Client: The target is anaerobic ribonucleoside-triphosphate reductase-activating protein.

Target sequence: MKVKIASIQKNRYEDGPGIRLTVFFQGCNVKCKGCHNSEIQDIRTGREYEVKKLCDEIMSYNLPVKKITISGGEPLMQKEALEEFINEMHEKDFEIALYTSYDFKDVSRNILKKLKYLKVGKYMHELRIQGKFFGSSNQKFYSLKNGEIVNEN

Starting binder: GMTIDEAMRMFAREYADHVRRNGNPLPGFPDVFANVLLQLRKMGASESFIERVDDRFSERMDELRRRL

Modelled complex:
């Protein structure tokens, strides 16, 4: 299945615990003031990949650790492609973090069971904070095990 | 074999050398650490050991992030 990607960036440490590959999904239907990813809102401008070929390309990167963060605009706008991508990367033993502007309840159980970390909530510049993996105090960062919250960071 | 503390000291040395050569530590910090992890693999370290070193790095970065 096809997926629209804005960018892929190696060696990120601000997008979750450890040195991570961050995959920025293209497109966002959520409007928020001060969103630092606002330039990737138009899904029409993203690069299109076949999901399995994208996963093969990631495997070729020789990453230092198998840790990936899925972010971007809003990955849940491409829910079916997101599920396939998470399934493929989970089968390849990647530790997966998902960043979404939606709420915890909006993330399917099939996705939740394959995540190590989940960040939820819209970025709100007026509530901005430092020293966390999320940018504003209304956001939550969860550690998950088998789809259940085991810690809030 | 090499301990996690020895790997972290290896990183500290490489990072200090990076800062001395380049004068700008922040843009290069993750790249230096990623290169140290890849060097551990080349030296025969297991993937689980490399992941444990990365976890220790994450703990250190969380401490620094909380101070800011």
């Amino acid at each position: 299945m096809k997926v629209k990607i804005a960018s892929i960036q190696k060696n990120r440490y601000e997008d979750g615990p450890g040195i991570r590959l961050t995959v920025f999904f293209q497109g966002c239907n959520v409007k928020c003031k001060g969103c630092h990813n606002s330039e990737i809102q138009d899904i029409r401008t993203g690069r299109e990949y076949e999901v399995k070929k994208l996963c093969d390309e990631i495997m070729s990167y020789n990453l230092p650790v198998k840790k990936i963060t899925i972010s971007g605009g809003e990955p849940l706008m491409q829910k079916e492609a997101l599920e396939e991508f998470i399934n493929e990367m989970h089968e390849k033993d990647f530790e997966i973090a998902l960043y979404t502007s939606y709420d915890f309840k909006d993330v399917s159980r099939n996705i939740l069971k394959k995540l190590k970390y989940l960040k939820v909530g819209k970025y709100m510049h007026e509530l901005r904070i430092q020293g966390k993996f999320f940018g504003s105090s209304n956001q939550k960062f969860y550690s998950l095990k088998n789809g259940e919250i085991v810690n809030e960071n | 074999g090499m301990t996690i503390d020895e790997a972290m000291r290896m990183f500290a040395r490489e990072y200090a050398d990076h800062v001395r050569r380049n004068g700008n530590p922040l843009p290069g910090f993750p790249d230096v650490f990623a290169n140290v992890l890849l060097q551990l693999r080349k030296m025969g370290a297991s993937e689980s050991f490399i992941e444990r070193v990365d976890d220790r790095f994450s703990e250190r970065m969380d401490e620094l992030r909380r101070r800011l």

Consultant: All structures and outcomes here are computed, with each effect judged by a prediction model's score for the interface and nothing measured in a lab.

Client: What does the first step, L38F/M61I/L68E, do to the binder?

Consultant: It is inferior to the start by the score. Binder Leu38 rests against target Pro64. Phenylalanine also reaches target Asn62 and Leu63, but binder Arg41 loses its hydrogen bonds to both, which suggests crowding. Binder Ile61 still meets target Tyr13, and position 68 stays off the interface. No single substitution can be blamed.

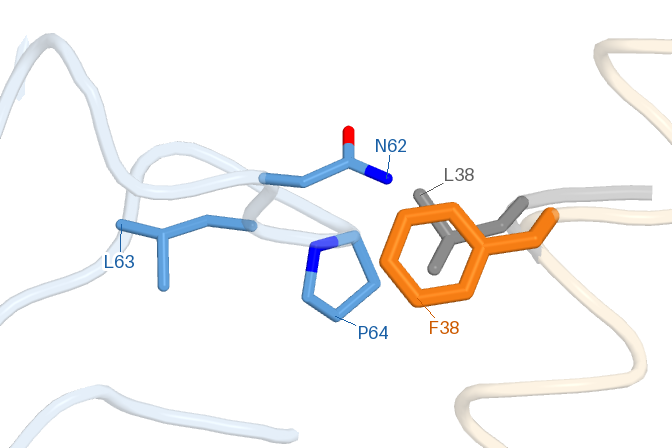
L38F beside target Asn62, Leu63 and Pro64, with the old side chain gray, the new one orange and target residues blue. Each close-up shows one of several predicted models, with close polar atoms joined by dashes; the description keeps to bonds found in a majority of the models.

Client: And I50L?

Consultant: The score is about level, so the start remains the best design so far. Either side chain, on the binder's third helix, only grazes target Pro64 and Val65.

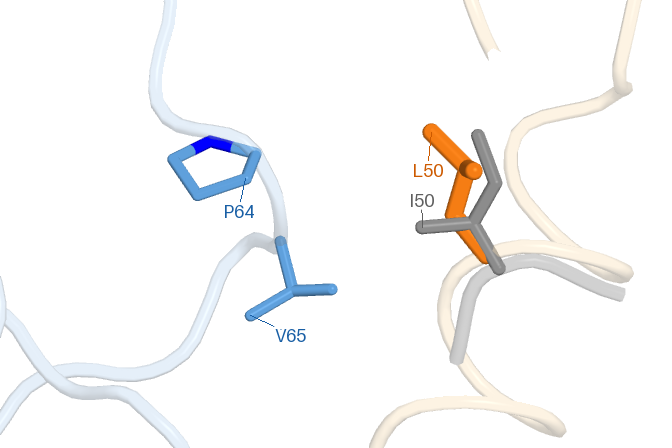
I50L with target Pro64 and Val65.

Client: How does F33L/E47N/R65H fare?

Consultant: By the score, it is inferior. Binder Leu33 keeps the contact with target Ile19, but His65 loses arginine's packing against target Gly131 and Phe133, and position 47 gives up a faint touch on target Pro64. The shorter reach at 65 may matter, though it isn't isolated.

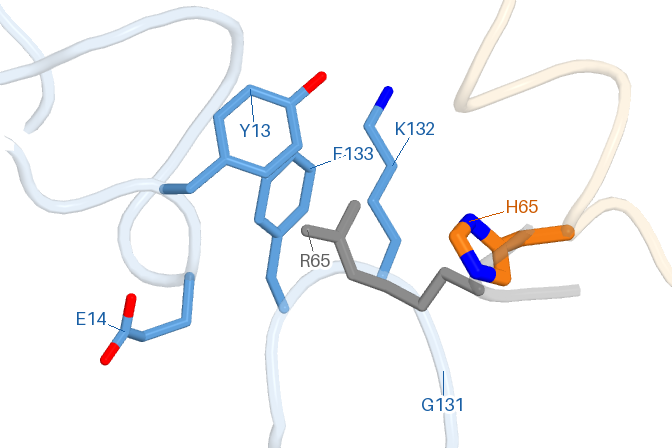
R65H near target Tyr13, Gly131 and Phe133.

Client: What about L38Q alone?

Consultant: That substitution scores as inferior. The glutamine, on the second helix, stays against target Pro64 and hydrogen-bonds to the backbone of target Asn62. As with phenylalanine here, binder Arg41 loses its bonds to target Asn62 and Leu63. Leucine probably suits the spot because it covers the proline without competing with the arginine.

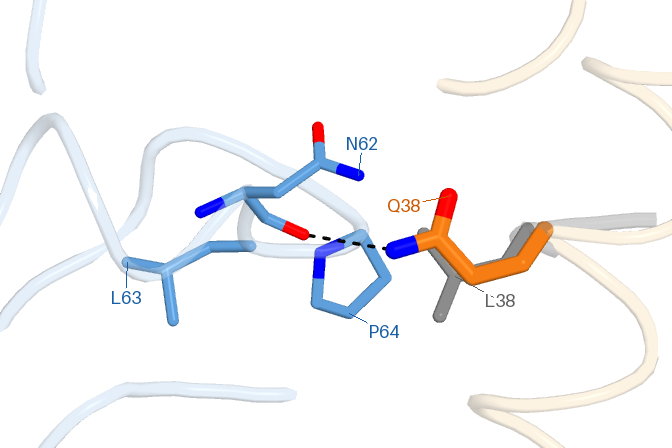
L38Q with target Asn62, Leu63 and Pro64.

Client: What comes of F33M/L38N/S58E?

Consultant: It is far inferior by the score. The original residues pack against target Ile19 and Pro64 and hydrogen-bond to the backbone of target Gly18. The variant cannot be placed reliably, so its contacts cannot tell us which change hurts.

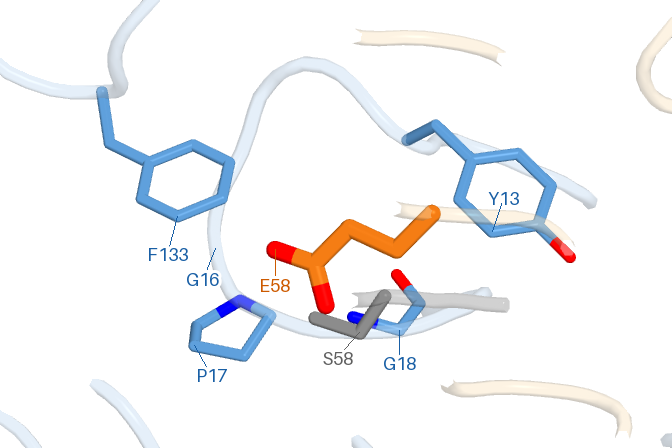
S58E near target Tyr13, Pro17 and Gly18.

Client: And F33R by itself?

Consultant: The score rates it far inferior. Binder Phe33 lies against target Ile19, and with arginine there is no trustworthy arrangement of the complex. A charged group is probably costly to bury against that hydrophobic side chain.

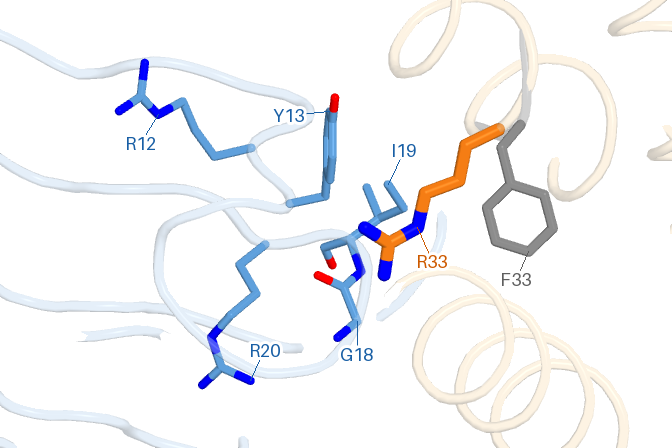
F33R laid onto the earlier design's pose, near target Tyr13, Ile19 and Arg20.

Client: What does F29D do?

Consultant: It leaves the design inferior by the score. Binder Phe29 packs against target Tyr13, which aspartate hardly reaches. The backbone of binder Gly28 gains a hydrogen bond to that tyrosine and binder Asp62 meets target Lys132, but these apparently cannot replace nonpolar cover for the ring.

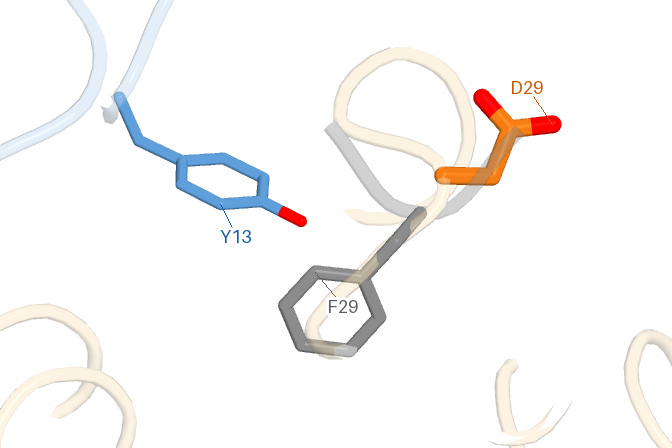
F29D with target Tyr13.

Client: How about L68F, at the binder's tip?

Consultant: The score is essentially unchanged, and the substitution is not kept. Neither residue holds a lasting contact with the target. Binder Arg65 picks up target Tyr13, with no evident benefit.

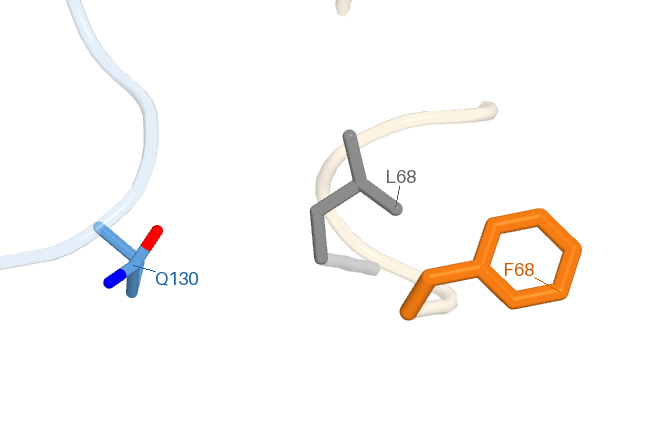
L68F with target Gln130.

Client: Where does I4V/D31N/S58D land?

Consultant: It is inferior to the start by the score. Binder position 4 is off the interface, and Asn31 preserves the hydrogen bond to target Asn11. Binder Asp58 keeps serine's bond to target Gly18 while adding packing with target Pro17 and a salt bridge to target Lys132. The contacts don't explain the decline.

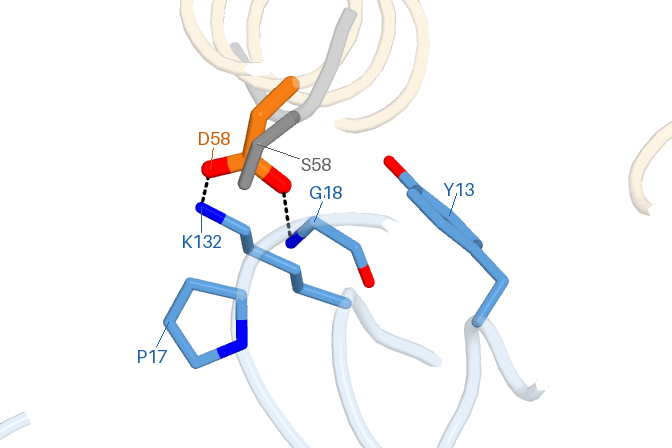
S58D among target Tyr13, Pro17, Gly18 and Lys132.

Client: What happens with R41F?

Consultant: The result is far inferior by the score. Binder Arg41 hydrogen-bonds to target Asn62 and the backbone of target Leu63 and Pro64. A phenyl ring cannot donate those bonds, which may be why the model finds no dependable placement.

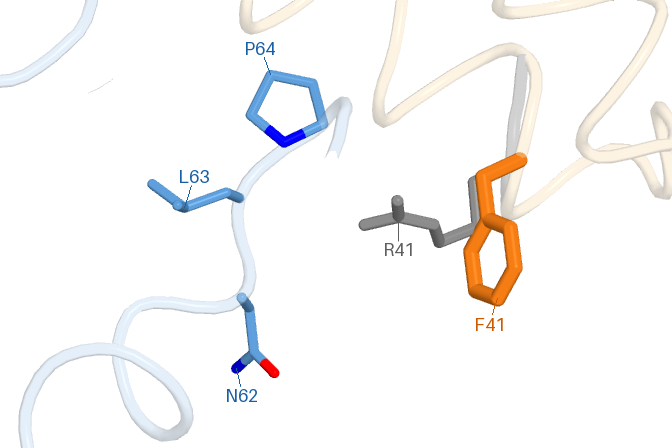
R41F beside target Asn62, Leu63 and Pro64.

Client: And P30I/S58A/R65M?

Consultant: That step is inferior by the score. Binder Ile30 extends proline's contact with target Asn11 to Tyr13 and Ile19. However, binder Ala58 cannot make serine's bond to target Gly18, and Met65 lets go of target Gly131 and Phe133. Their effects can't be separated.

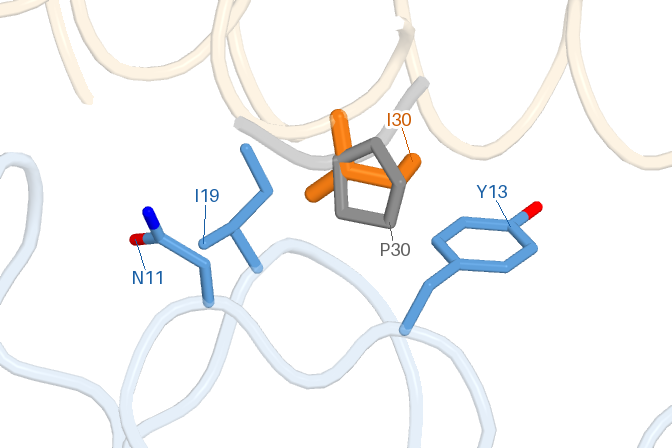
P30I with target Asn11, Tyr13 and Ile19.

Client: What is the effect of D54A?

Consultant: By the score, the design becomes far inferior. Binder Asp54, on the third helix, fits against target Gly18 and Val65, hydrogen-bonds to the backbone of target Ile19 and forms a salt bridge with target Lys67. With alanine the placement is uncertain, suggesting that the carboxylate is an anchor tying two target segments to the binder.

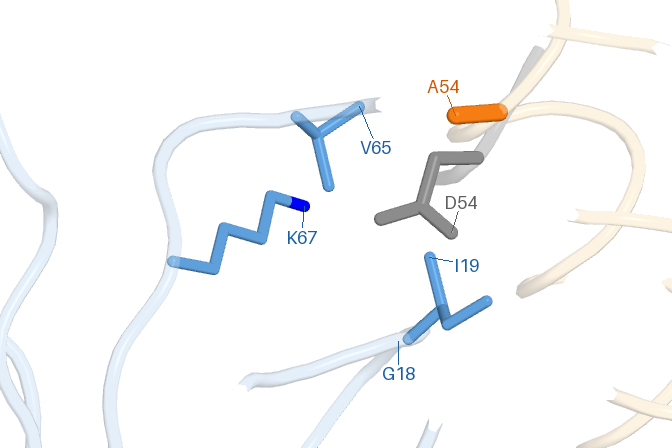
D54A among target Gly18, Ile19, Val65 and Lys67.

Client: How does F33R/R41K/D55A compare?

Consultant: It scores as far inferior, with no reliable complex to inspect. It alters the binder's Ile19-facing ring, the Arg41 hydrogen bonds and the Asp55 salt bridge to target Lys67. F33R alone already causes a large drop, so this says little about the other two substitutions.

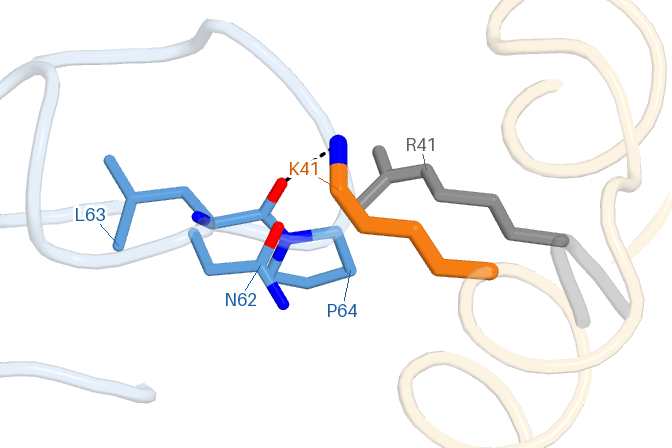
R41K beside target Asn62, Leu63 and Pro64.

Client: What about S58N?

Consultant: The score marks it inferior. Asparagine retains serine's hydrogen bond to the backbone of target Gly18 and adds packing against target Pro17 and Gly18. The contacts show no clear cause, though room beside this loop may be limited.

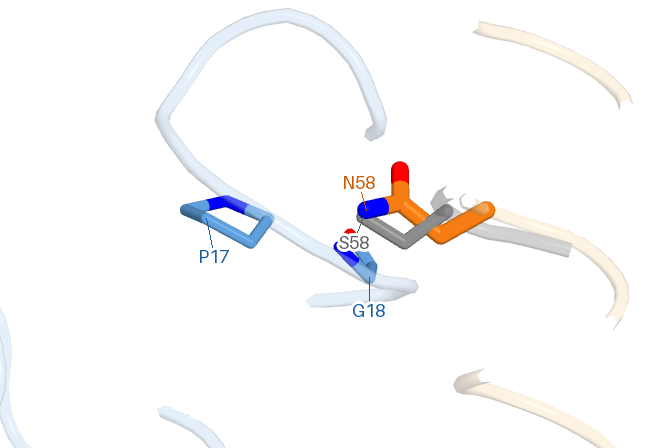
S58N with target Pro17 and Gly18.

Client: And I50W/D62F/R65Y?

Consultant: That combination is far inferior by the score. Originally, binder Ile50 skims target Pro64 and Val65, binder Asp62 skims target Phe133, and binder Arg65 lies against target Gly131 and Phe133. Three aromatic groups may overfill these spaces, but the predicted arrangement is too uncertain to say.

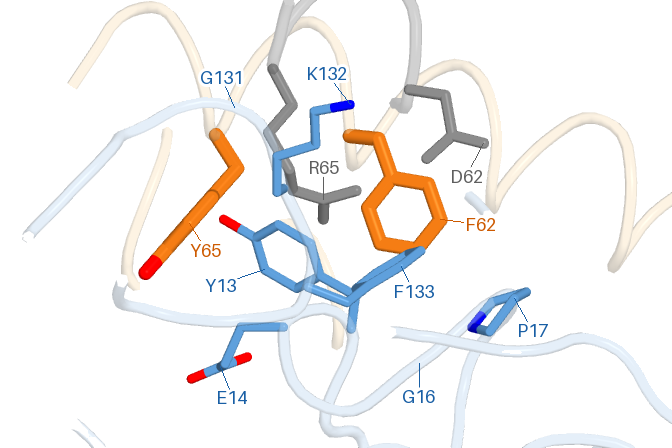
R65Y and D62F laid onto the earlier design's pose, near target Tyr13, Gly131, Lys132 and Phe133.

Client: What does L26Y change?

Consultant: It roughly ties with the start by the score and is not carried forward. Neither leucine nor tyrosine in this binder loop engages the target consistently.

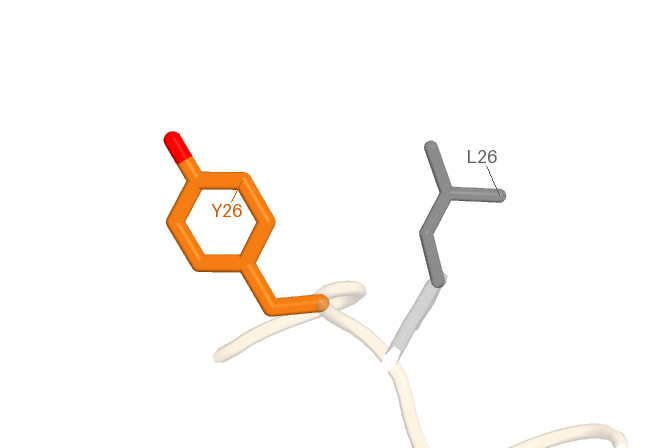
L26Y with the old binder laid onto the new pose and no target residue near enough to draw.

Client: How does P30G fare?

Consultant: It is superior by the score and becomes the best design so far. Binder Pro30, early in the second helix, packs against target Asn11, whereas glycine only brushes target Asn11, Tyr13 and Ile19. Binder Phe57 gains contact with target Gly18, binder Ser58 loses its bond to that glycine, and binder Glu51 no longer sits near the like charge of target Glu95. Removing the rigid ring may let the helices settle differently. Charge relief is a weaker explanation, since I50L and F29D also bring it without benefit.

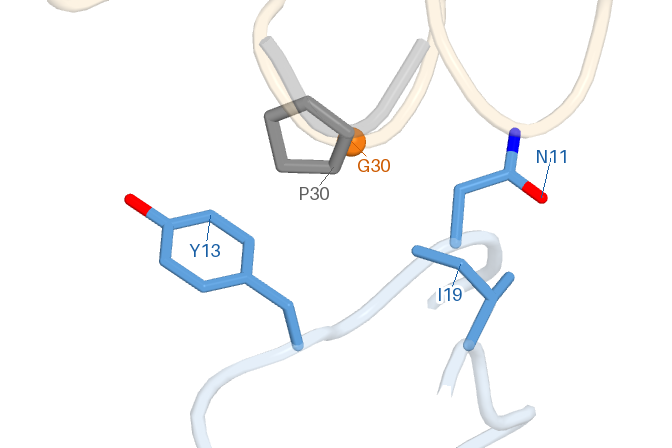
P30G with target Asn11, Tyr13 and Ile19.

Client: What about adding D31V to that design?

Consultant: It is inferior to the P30G design by the score, so Asp31 stays. Valine touches target Asn11 but cannot make aspartate's hydrogen bond, and that amide probably prefers a polar partner.

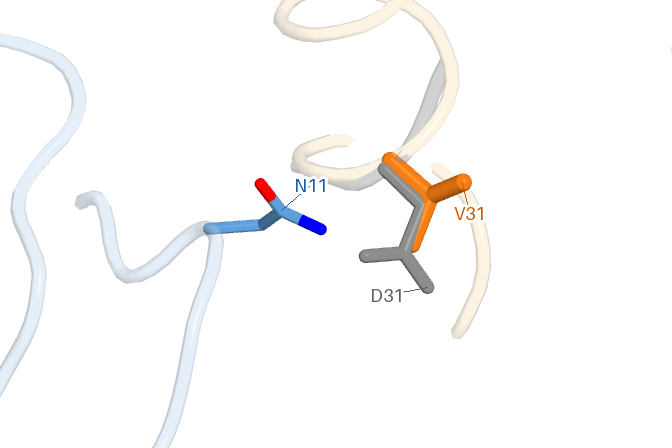
D31V with target Asn11.

Client: And L26K/F29M/S58A, with P30G retained?

Consultant: By the score it is superior to the best design so far, and all three substitutions are kept. Binder Lys26 stays clear of the target, Met29 takes over phenylalanine's packing against target Tyr13, and Ala58 rests on target Pro17 as serine did. Serine's hydrogen bond is already gone after P30G, so alanine may cost little here. The contacts don't explain the gain, and no one substitution earns the credit.

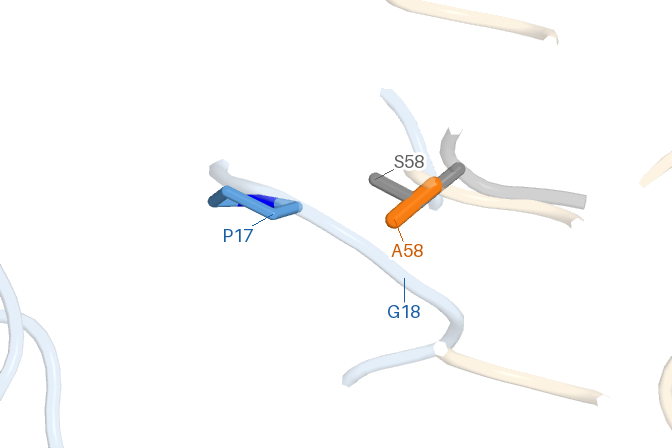
S58A with target Pro17 and Gly18.

Client: Which design is best overall?

Consultant: The one carrying L26K/F29M/P30G/S58A. It is far superior to the start by the score, and its interface is predicted with confidence.

Final sequence: GMTIDEAMRMFAREYADHVRRNGNPKPGMGDVFANVLLQLRKMGASESFIERVDDRFAERMDELRRRL

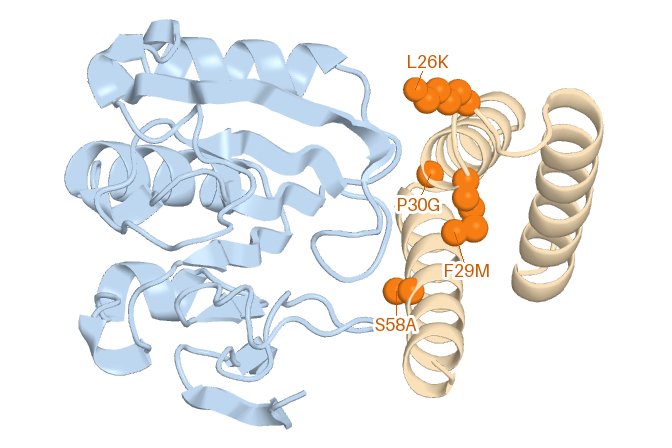
The whole final complex, with the target pale blue, the binder pale orange and side chains that differ from the start as orange spheres.

Client: So what does this target want from a binder?

Consultant: The predictions favor three anchors on the binder's second and third helices, each very costly in the single substitution tried. Hydrophobic Phe33 covers target Ile19, Arg41 donates hydrogen bonds to the target loop from Asn62 to Pro64, and acidic Asp54 joins the target's Ile19 backbone and Lys67.

Around them, they favor leucine at binder position 38 against target Pro64, a hydrogen-bonding residue at 31 for target Asn11, and a nonpolar one at 29 for target Tyr13. Small residues do best at 30 and 58, with glycine at the first and alanine or serine at the second. The best design also keeps binder Phe57 and Met61 on target Tyr13, binder Asp55 paired with target Lys67, and binder Arg65 against target Gly131 and Phe133, though none is tested alone.

The predictions disfavor arginine at 33, aspartate at 29, larger side chains at 58, replacements at 38 that disturb Arg41, and aromatics introduced together at 50, 62 and 65. Extra contacts alone do not raise predicted binding, so they favor preserving the anchors and leaving them room to fit.